Client: The target is a pyridoxamine 5'-phosphate oxidase putative domain-containing protein from unclassified Chloroflexota.

Target sequence: MPRALPAELPAPLLRLLDGEDLERKEGETLLLLTAAPDGWPRLALLSVGEVYAPSATELRLALWPDSRTTANLAANGRATLSAIIDGVTYDVEVEARREGDVPLGTWSAARFAATVRSVRSDTVGYAEITSGVRYRLKDAPKVLERWRRQVAALREGRREEEPEPDGMD

Starting binder: SEEIREEMIEIAKEFIEQYKKDNGLSDDDFDSHHNEAMNLMDELEEVLEKFLEENGEDPEDYEDEMKKIFKELMKNR

Here is the predicted structure of the unmutated complex.
């Protein structure tokens, strides 16, 4: 019988999503798969500015608020993230809940807190996996500046003891 | 004022349509490419702030109105 898989992000994925060196990661993508109420999967393509891992067991997402992907995730709390790094496919199943907003000026992204529930990695023997979807940004400085703001906002509350304000006054 | 609010709405609508034309996009592309939608919103905010400043207005006085405009425009798909 198979053993329970570790529910922790593998090191390559953790390094990809650690919020550091965003300019070196501009071309990296992750697929986020959610399920619609009718059972059809919905796919969104994300970058390192939308996904941050504060630890090996947690992810935080900044998603476009008016999308079917975001609506699906808010409704059922389940998603799969898929990435290809150095010839290896990584599939991560998460449970997520809406956790307010990521303020980005006078507009906001939808914030989700996610817990890693399972991880699978694959290679194949008959071929070599080369890459997944890759980006080249047309206005990299501008996009990277936004990604830095998104990651900075996602880091907040990563590990806050009790700055309070206890919210009761 | 009311006239400025109405013009902000028209500017936003025109900007979004032009952005989609310039980049060959449909609304479905924003569902699949969240970065595109976020880039559009950043650029739209800059355009509206510039409009307000050019009309002698303080963009901070219109933050709530911009939020309303953004929410309304995003709902209509």
């Amino acid at each position: 019988m198979p053993r329970a898989l570790p529910a922790e992000l593998p090191a390559p994925l953790l390094r990809l999503l650690d919020g550091e060196d965003l300019e070196r990661k501009e071309g990296e993508t992750l697929l986020l798969l959610t399920a619609a109420p009718d059972g059809w999967p919905r796919l969104a393509l994300l970058s390192v500015g939308e996904v941050y891992a504060p630890s090996a067991t947690e992810l935080r997402l900044a998603l476009w608020p008016d999308s079917r992907t975001t609506a699906n995730l808010a409704a059922n709390g389940r998603a799969t993230l898929s990435a290809i790094i150095d010839g290896v496919t990584y599939d991560v199943e998460v449970e997520a809940r809406r956790e307010g907003d990521v303020p980005l000026g006078t507009w906001s992204a939808a914030r989700f807190a996610a817990t890693v529930r399972s991880v699978r990695s694959d290679t194949v023997g008959y071929a070599e996996i080369t890459s997944g979807v890759r980006y080249r940004l047309k206005d990299a400085p501008k996009v990277l500046e936004r990604w830095r703001r998104q990651v900075a906002a996602l880091r907040e509350g990563r590990r806050e003891e009790e700055p309070e304000p206890d919210g009761m006054d | 004022s009311e006239e400025i609010r109405e013009e902000m709405i028209e500017i936003a609508k025109e900007f979004i349509e032009q952005y989609k034309k310039d980049n060959g996009l449909s609304d479905d592309d924003f569902d699949s490419h969240h970065n595109e939608a976020m880039n559009l919103m950043d650029e739209l905010e800059e355009v509206l702030e510039k409009f307000l400043e050019e009309n002698g207005e303080d963009p901070e006085d219109y933050e709530d109105e911009m939020k309303k405009i953004f929410k309304e425009l995003m709902k209509n798909r």

Consultant: All structures and binding effects here come from computation rather than measurement.

Client: For the first round, I'm thinking about asparagine 39 to lysine and glutamate 63 to glycine in the binder. Worth it?

Consultant: Not for binding; no real change is expected. Binder position 39 only grazes the target's Arg146 either way, and Gly63 gives up most of the contact with the target's Thr106 at little apparent cost. The starting design remains the parent sequence.

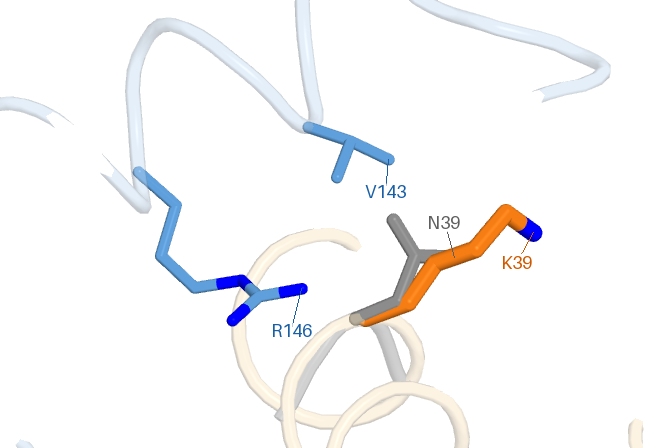
Asparagine 39 to lysine near the target's Val143 and Arg146, with the old side chain gray, the new one orange and target residues blue. Throughout, dashed lines are the polar contacts of just the one model drawn; a bond that most other predictions lack is treated as absent in the text.

Client: Is serine 32 to aspartate with aspartate 42 to glutamate a downgrade from the parent sequence?

Consultant: Yes, a predicted downgrade, so both are dropped. The binder's Asp32 gains a salt bridge to the target's Arg42. The longer Glu42 still pairs with the target's Arg146 and Arg149 but loses the hydrogen bond to Trp107. Either substitution could be responsible.

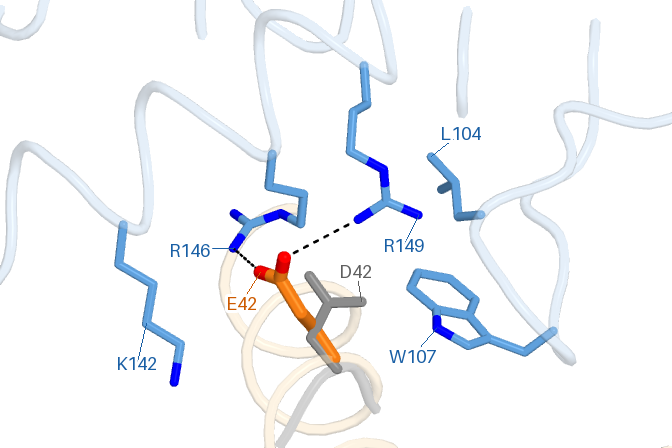
Aspartate 42 to glutamate, with the target's Trp107, Arg146 and Arg149.

Client: Does binding survive methionine 41 to phenylalanine and glutamate 43 to asparagine intact?

Consultant: Yes, and it is predicted to improve. In the binder's third helix, Phe41 lies against the target's Trp64 and Trp107 as methionine did, and an aromatic ring may fit them better. Asn43 trades a salt bridge to the target's Lys142 for a hydrogen bond. The credit cannot be divided, and both enter the parent sequence.

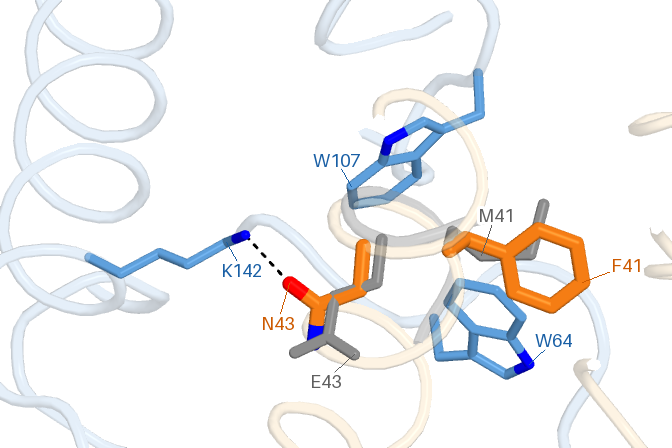
Methionine 41 to phenylalanine and glutamate 43 to asparagine, with the target's Trp64, Trp107 and Lys142.

Client: How does the parent sequence compare with a variant carrying methionine 38 to valine, glutamate 46 to aspartate, methionine 66 to phenylalanine and arginine 77 to aspartate?

Consultant: The variant falls far short in predicted affinity and is discarded. It has no reliable modelled position, so its contacts are unknown. The binder's Met38 normally reaches the target's Leu63, Trp64, Trp107 and Arg146; short, branched valine may not fill that space, though the other substitutions could also matter.

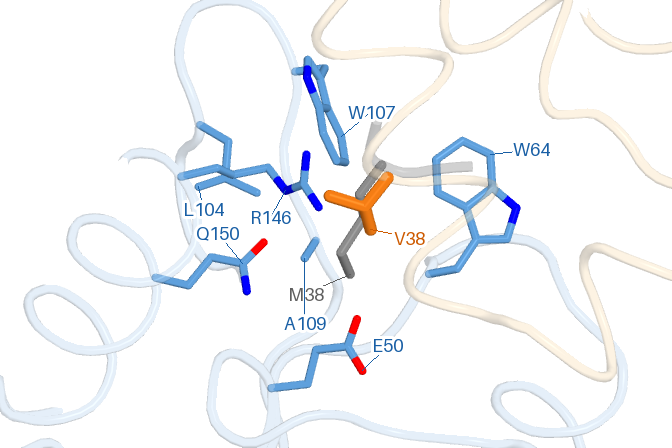
Methionine 38 to valine, with the target's Trp64, Trp107 and Arg146.

Client: Would aspartate 28 to glutamate, serine 32 to leucine, histidine 33 to phenylalanine and aspartate 42 to threonine damage the interface?

Consultant: No, they are predicted to benefit binding, and all are carried forward. The binder's Leu32 keeps the backbone hydrogen bond to the target's Leu45 and adds nonpolar contact with Leu43 and Ala44 on that strand. Phe33, in the binder's adjoining loop, rests against Leu45 as histidine did. Thr42 gives up a salt bridge to the target's Arg149 but removes a negative charge near its Glu145. Glu28 loses the pairing with the target's Arg68. Better nonpolar coverage and less repulsion may outweigh those losses.

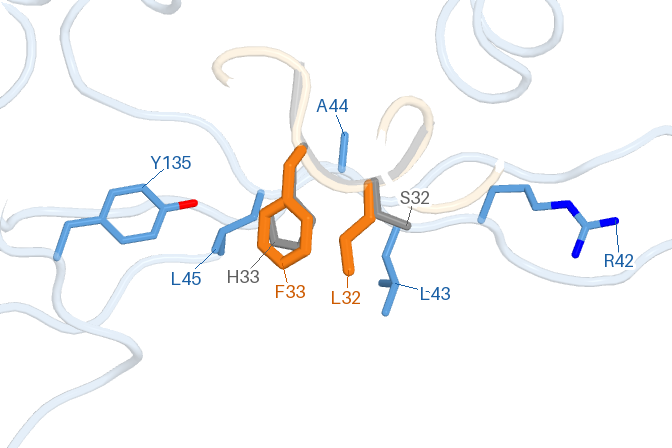
Serine 32 to leucine and histidine 33 to phenylalanine, with the target's Leu43, Ala44 and Leu45.

Client: Would methionine 66 to leucine and arginine 77 to leucine make the binder better?

Consultant: Probably, yes; a gain is predicted, and both join the parent sequence. In the binder's fourth helix, Leu66 keeps the contact with the target's Thr106. At the binder's tip, Leu77 exchanges a hydrogen bond to the backbone of the target's Asp66 for contact with Trp64, plausibly burying more of that ring.

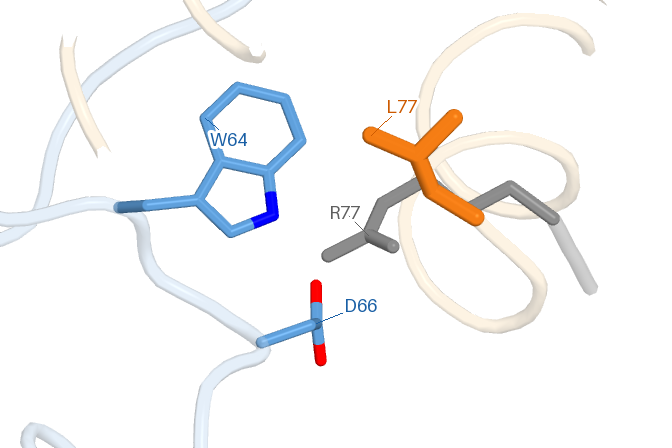
Arginine 77 to leucine, with the target's Trp64 and Asp66.

Client: I'm thinking about glutamate 28 to glutamine, aspartate 31 to lysine, glutamate 45 to aspartate and leucine 77 to valine. Worth it?

Consultant: Probably not; binding is predicted to fall sharply, so none is kept. The binder's Lys31 loses aspartate's salt bridge and hydrogen bond to the target's Arg68, bringing positive charge instead. Asp45 still hydrogen-bonds to the target's Thr106 but leaves Gly105, and the shorter Val77 no longer reaches the target's Trp64. These losses may add up.

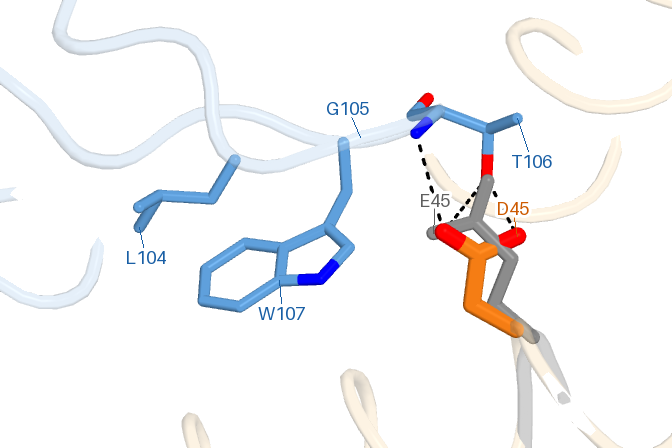
Glutamate 45 to aspartate, with the target's Gly105 and Thr106.

Client: Should asparagine 43 to arginine with glutamate 46 to valine be considered a downgrade?

Consultant: No, it is predicted to be essentially a lateral move, and the parent sequence stays. Both binder positions let go of the target's Lys142, while Arg43 forms a salt bridge with its Asp139. Either the new pair compensates or these contacts matter little.

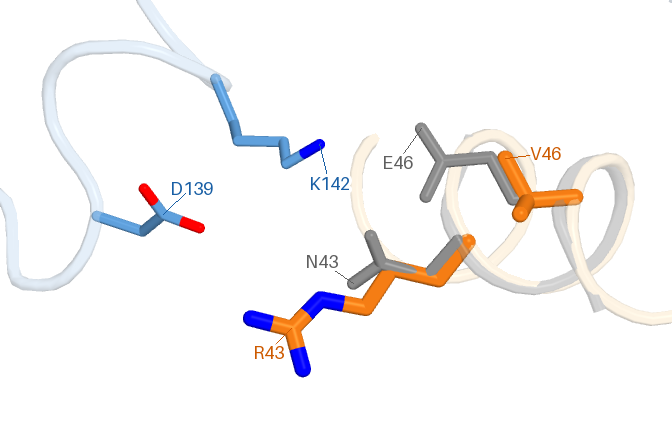
Asparagine 43 to arginine and glutamate 46 to valine, with the target's Asp139 and Lys142.

Client: Does binding survive aspartate 31 to serine, leucine 32 to glutamine, phenylalanine 33 to leucine and phenylalanine 70 to histidine?

Consultant: No, it weakens greatly in the prediction, and all are dropped. Binder residues 31 to 33 lose their hold on the target's Arg68 and its Leu43 to Leu45 strand. The binder's Asn35 also loses its hydrogen bonds to the target's Ser47 and Glu50, suggesting that the whole segment shifts. His70 adds hydrogen bonds to the target's Thr106, apparently without making up the difference.

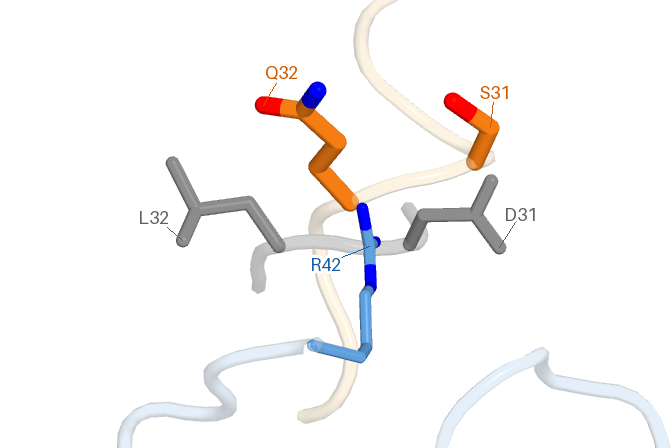
Aspartate 31 to serine and leucine 32 to glutamine near the target's Arg42, with the old binder laid onto the new pose.

Client: How does isoleucine 9 to valine with lysine 20 to methionine compare with the parent sequence?

Consultant: It falls well short in predicted affinity and is not kept. Both positions lie in the binder's first helix, without steady target contact before or after. The contacts don't explain this; an effect on the binder's own fold is only a guess.

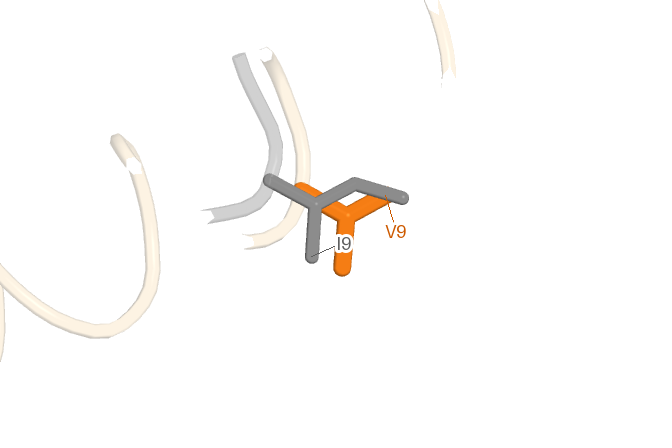
Isoleucine 9 to valine, with no target residue close enough to draw.

Client: Would threonine 42 to aspartate and leucine 77 to arginine damage the interface?

Consultant: Yes, predicted binding suffers badly, so the parent sequence stands. Both restore starting residues. The binder's Asp42 only brushes the target's Trp107, Lys142 and Arg146, forming no salt bridge, and Arg77 loses the contact with the target's Trp64. That supports keeping Thr42 and Leu77 without separating their contributions.

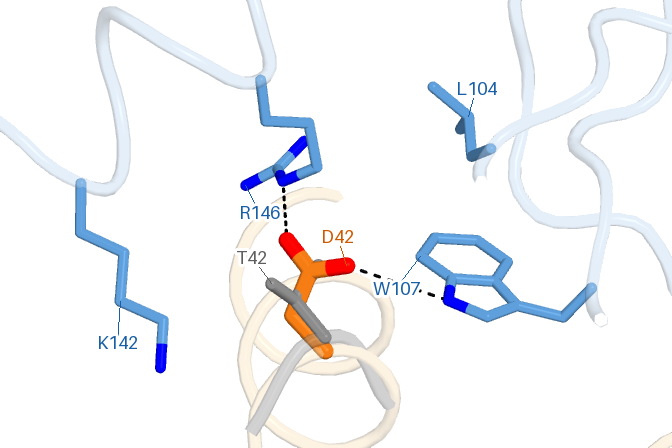
Threonine 42 to aspartate, with the target's Trp107, Lys142 and Arg146.

Client: Would histidine 34 to tyrosine, asparagine 35 to isoleucine, asparagine 39 to tyrosine and glutamate 63 to tyrosine make the binder better?

Consultant: Probably not; the prediction looks much worse, and none is kept. The binder's Asn35 hydrogen-bonds to the target's Ser47, Glu50, Arg146 and Trp147. Isoleucine's side chain cannot do that and just leans on the target's Tyr135. Tyr34 keeps much of histidine's contact but loses the hydrogen bond to the backbone of the target's Trp64. Tyr39 and Tyr63 gain hydrogen bonds to the target's Asp139 and Gly105, respectively, which seemingly cannot compensate.

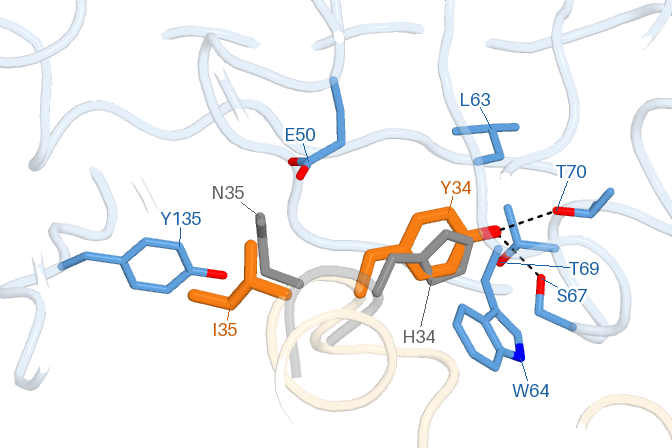
Histidine 34 to tyrosine and asparagine 35 to isoleucine, with the target's Glu50, Trp64, Ser67 and Tyr135.

Client: I'm thinking about methionine 38 to glutamine and phenylalanine 70 to histidine. Worth it?

Consultant: Probably not; a large fall in binding is predicted, so both are dropped. The binder's Gln38 loses contact with the target's Leu63 and sets a polar amide between Trp64 and Trp107. His70 again hydrogen-bonds to the target's Thr106 and stays against Trp107. I infer that this tryptophan surface prefers nonpolar partners.

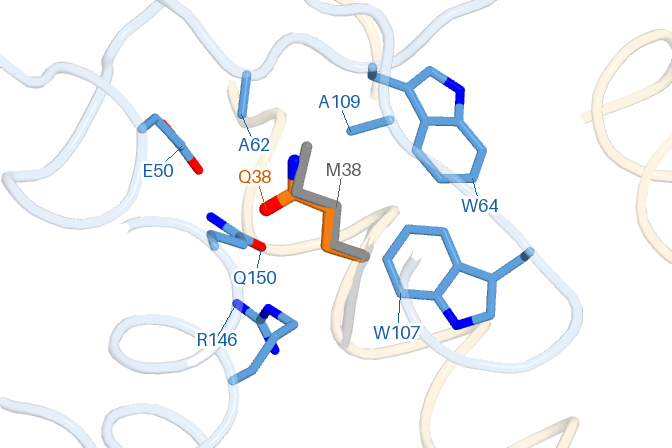
Methionine 38 to glutamine, with the target's Trp64, Trp107 and Arg146.

Client: Is phenylalanine 33 to asparagine with methionine 38 to alanine a downgrade?

Consultant: Yes, a steep predicted downgrade, and it is discarded. No dependable bound arrangement emerges to show new contacts. The substitutions remove the binder's ring beside the target's Leu45 and most of the side chain reaching its Trp64 and Trp107, presumably leaving both patches poorly covered.

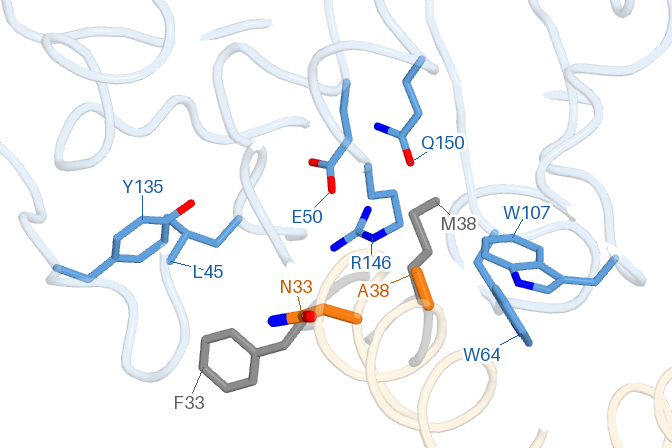
Methionine 38 to alanine and phenylalanine 33 to asparagine, with the target's Leu45, Trp64 and Trp107.

Client: Does binding survive asparagine 35 to phenylalanine and lysine 75 to methionine intact?

Consultant: No, it is expected to weaken greatly, and neither is kept. The binder's Phe35 lies against the target's Leu45 and Tyr135 and retains a backbone hydrogen bond to Arg146, but asparagine's side-chain network is gone. Binder position 75 only skims the target's Asp66 either way, so position 35 is the likelier cause.

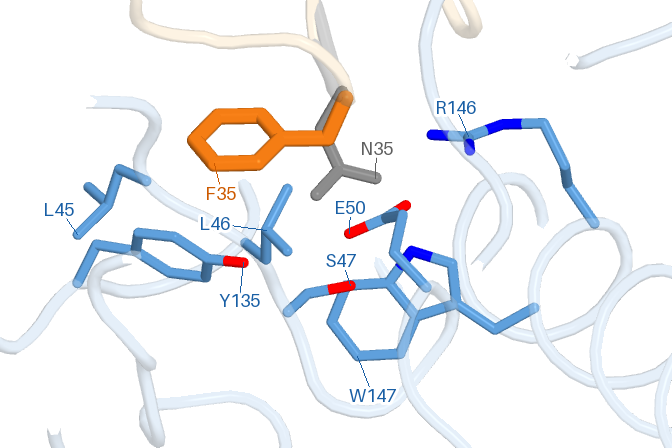
Asparagine 35 to phenylalanine, with the target's Leu45, Ser47, Glu50, Tyr135, Arg146 and Trp147.

Client: How does the parent sequence compare with a variant carrying alanine 37 to serine, glutamate 45 to aspartate, leucine 66 to histidine and lysine 75 to isoleucine?

Consultant: The variant's predicted affinity is far lower, so it is set aside. The binder's Ser37 and His66 keep their contacts with the target's Trp64 and Thr106, respectively, but are more polar. Asp45 trades the target's Gly105 for Trp107. Elsewhere, the binder's His34 and Asp31 lose hydrogen bonds to the target's Ser67 and Arg68. No single cause stands out.

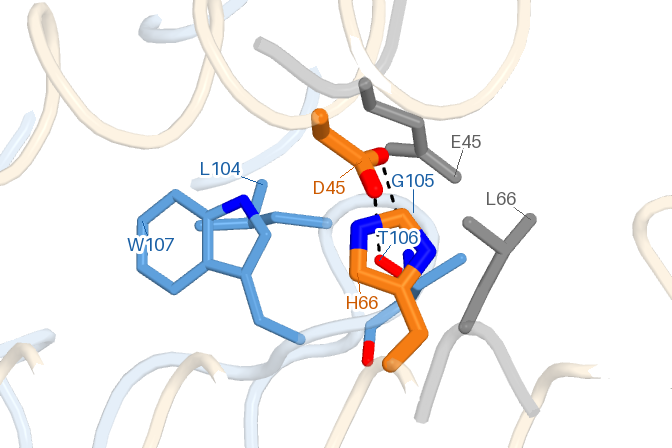
Glutamate 45 to aspartate and leucine 66 to histidine, with the target's Gly105, Thr106 and Trp107.

Client: Which design is best overall?

Consultant: The one from round six, with Glu28, Leu32, Phe33, Phe41, Thr42, Asn43, Leu66 and Leu77. It is predicted to bind far better than the start, with a confidently modelled interface.

Final binder: SEEIREEMIEIAKEFIEQYKKDNGLSDEDFDLFHNEAMNLFTNLEEVLEKFLEENGEDPEDYEDELKKIFKELMKNL

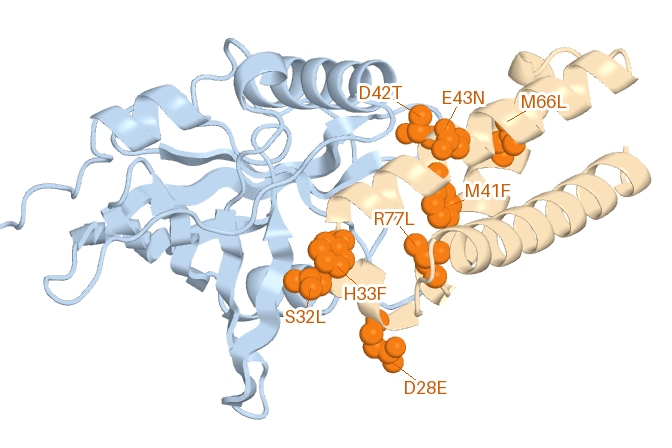
The final complex, with the target pale blue, the binder pale orange and side chains that differ from the start as orange spheres.

Client: What does this target want from a binder?

Consultant: The predictions favor nonpolar cover for the target's Trp64 and Trp107, supplied by the binder's Ala37, Met38, Phe41, Phe70, Met74 and Leu77. They also favor hydrophobic Leu32 and Phe33 along the target's Leu43 to Leu45 strand, and Leu66 beside its Thr106.

Polar anchors complete the interface: the binder's Asp31 pairs with the target's Arg68, His34 hydrogen-bonds to its Trp64 backbone and Ser67, Asn35 links its Ser47, Glu50, Arg146 and Trp147, and Glu45 holds its Thr106. Neutral threonine seems to suit binder position 42, while positions 39, 43, 46 and 63 look more tolerant.

Substitutions always come in groups here, so individual preferences are inferences. Still, the predictions argue against smaller or polar residues at binder position 38, hydrophobic ones at 35, histidine at 70, shortening Glu45 or Leu77, and removing the negative charge at 31. They also caution against assuming that the first helix is free to change just because it lies away from the target.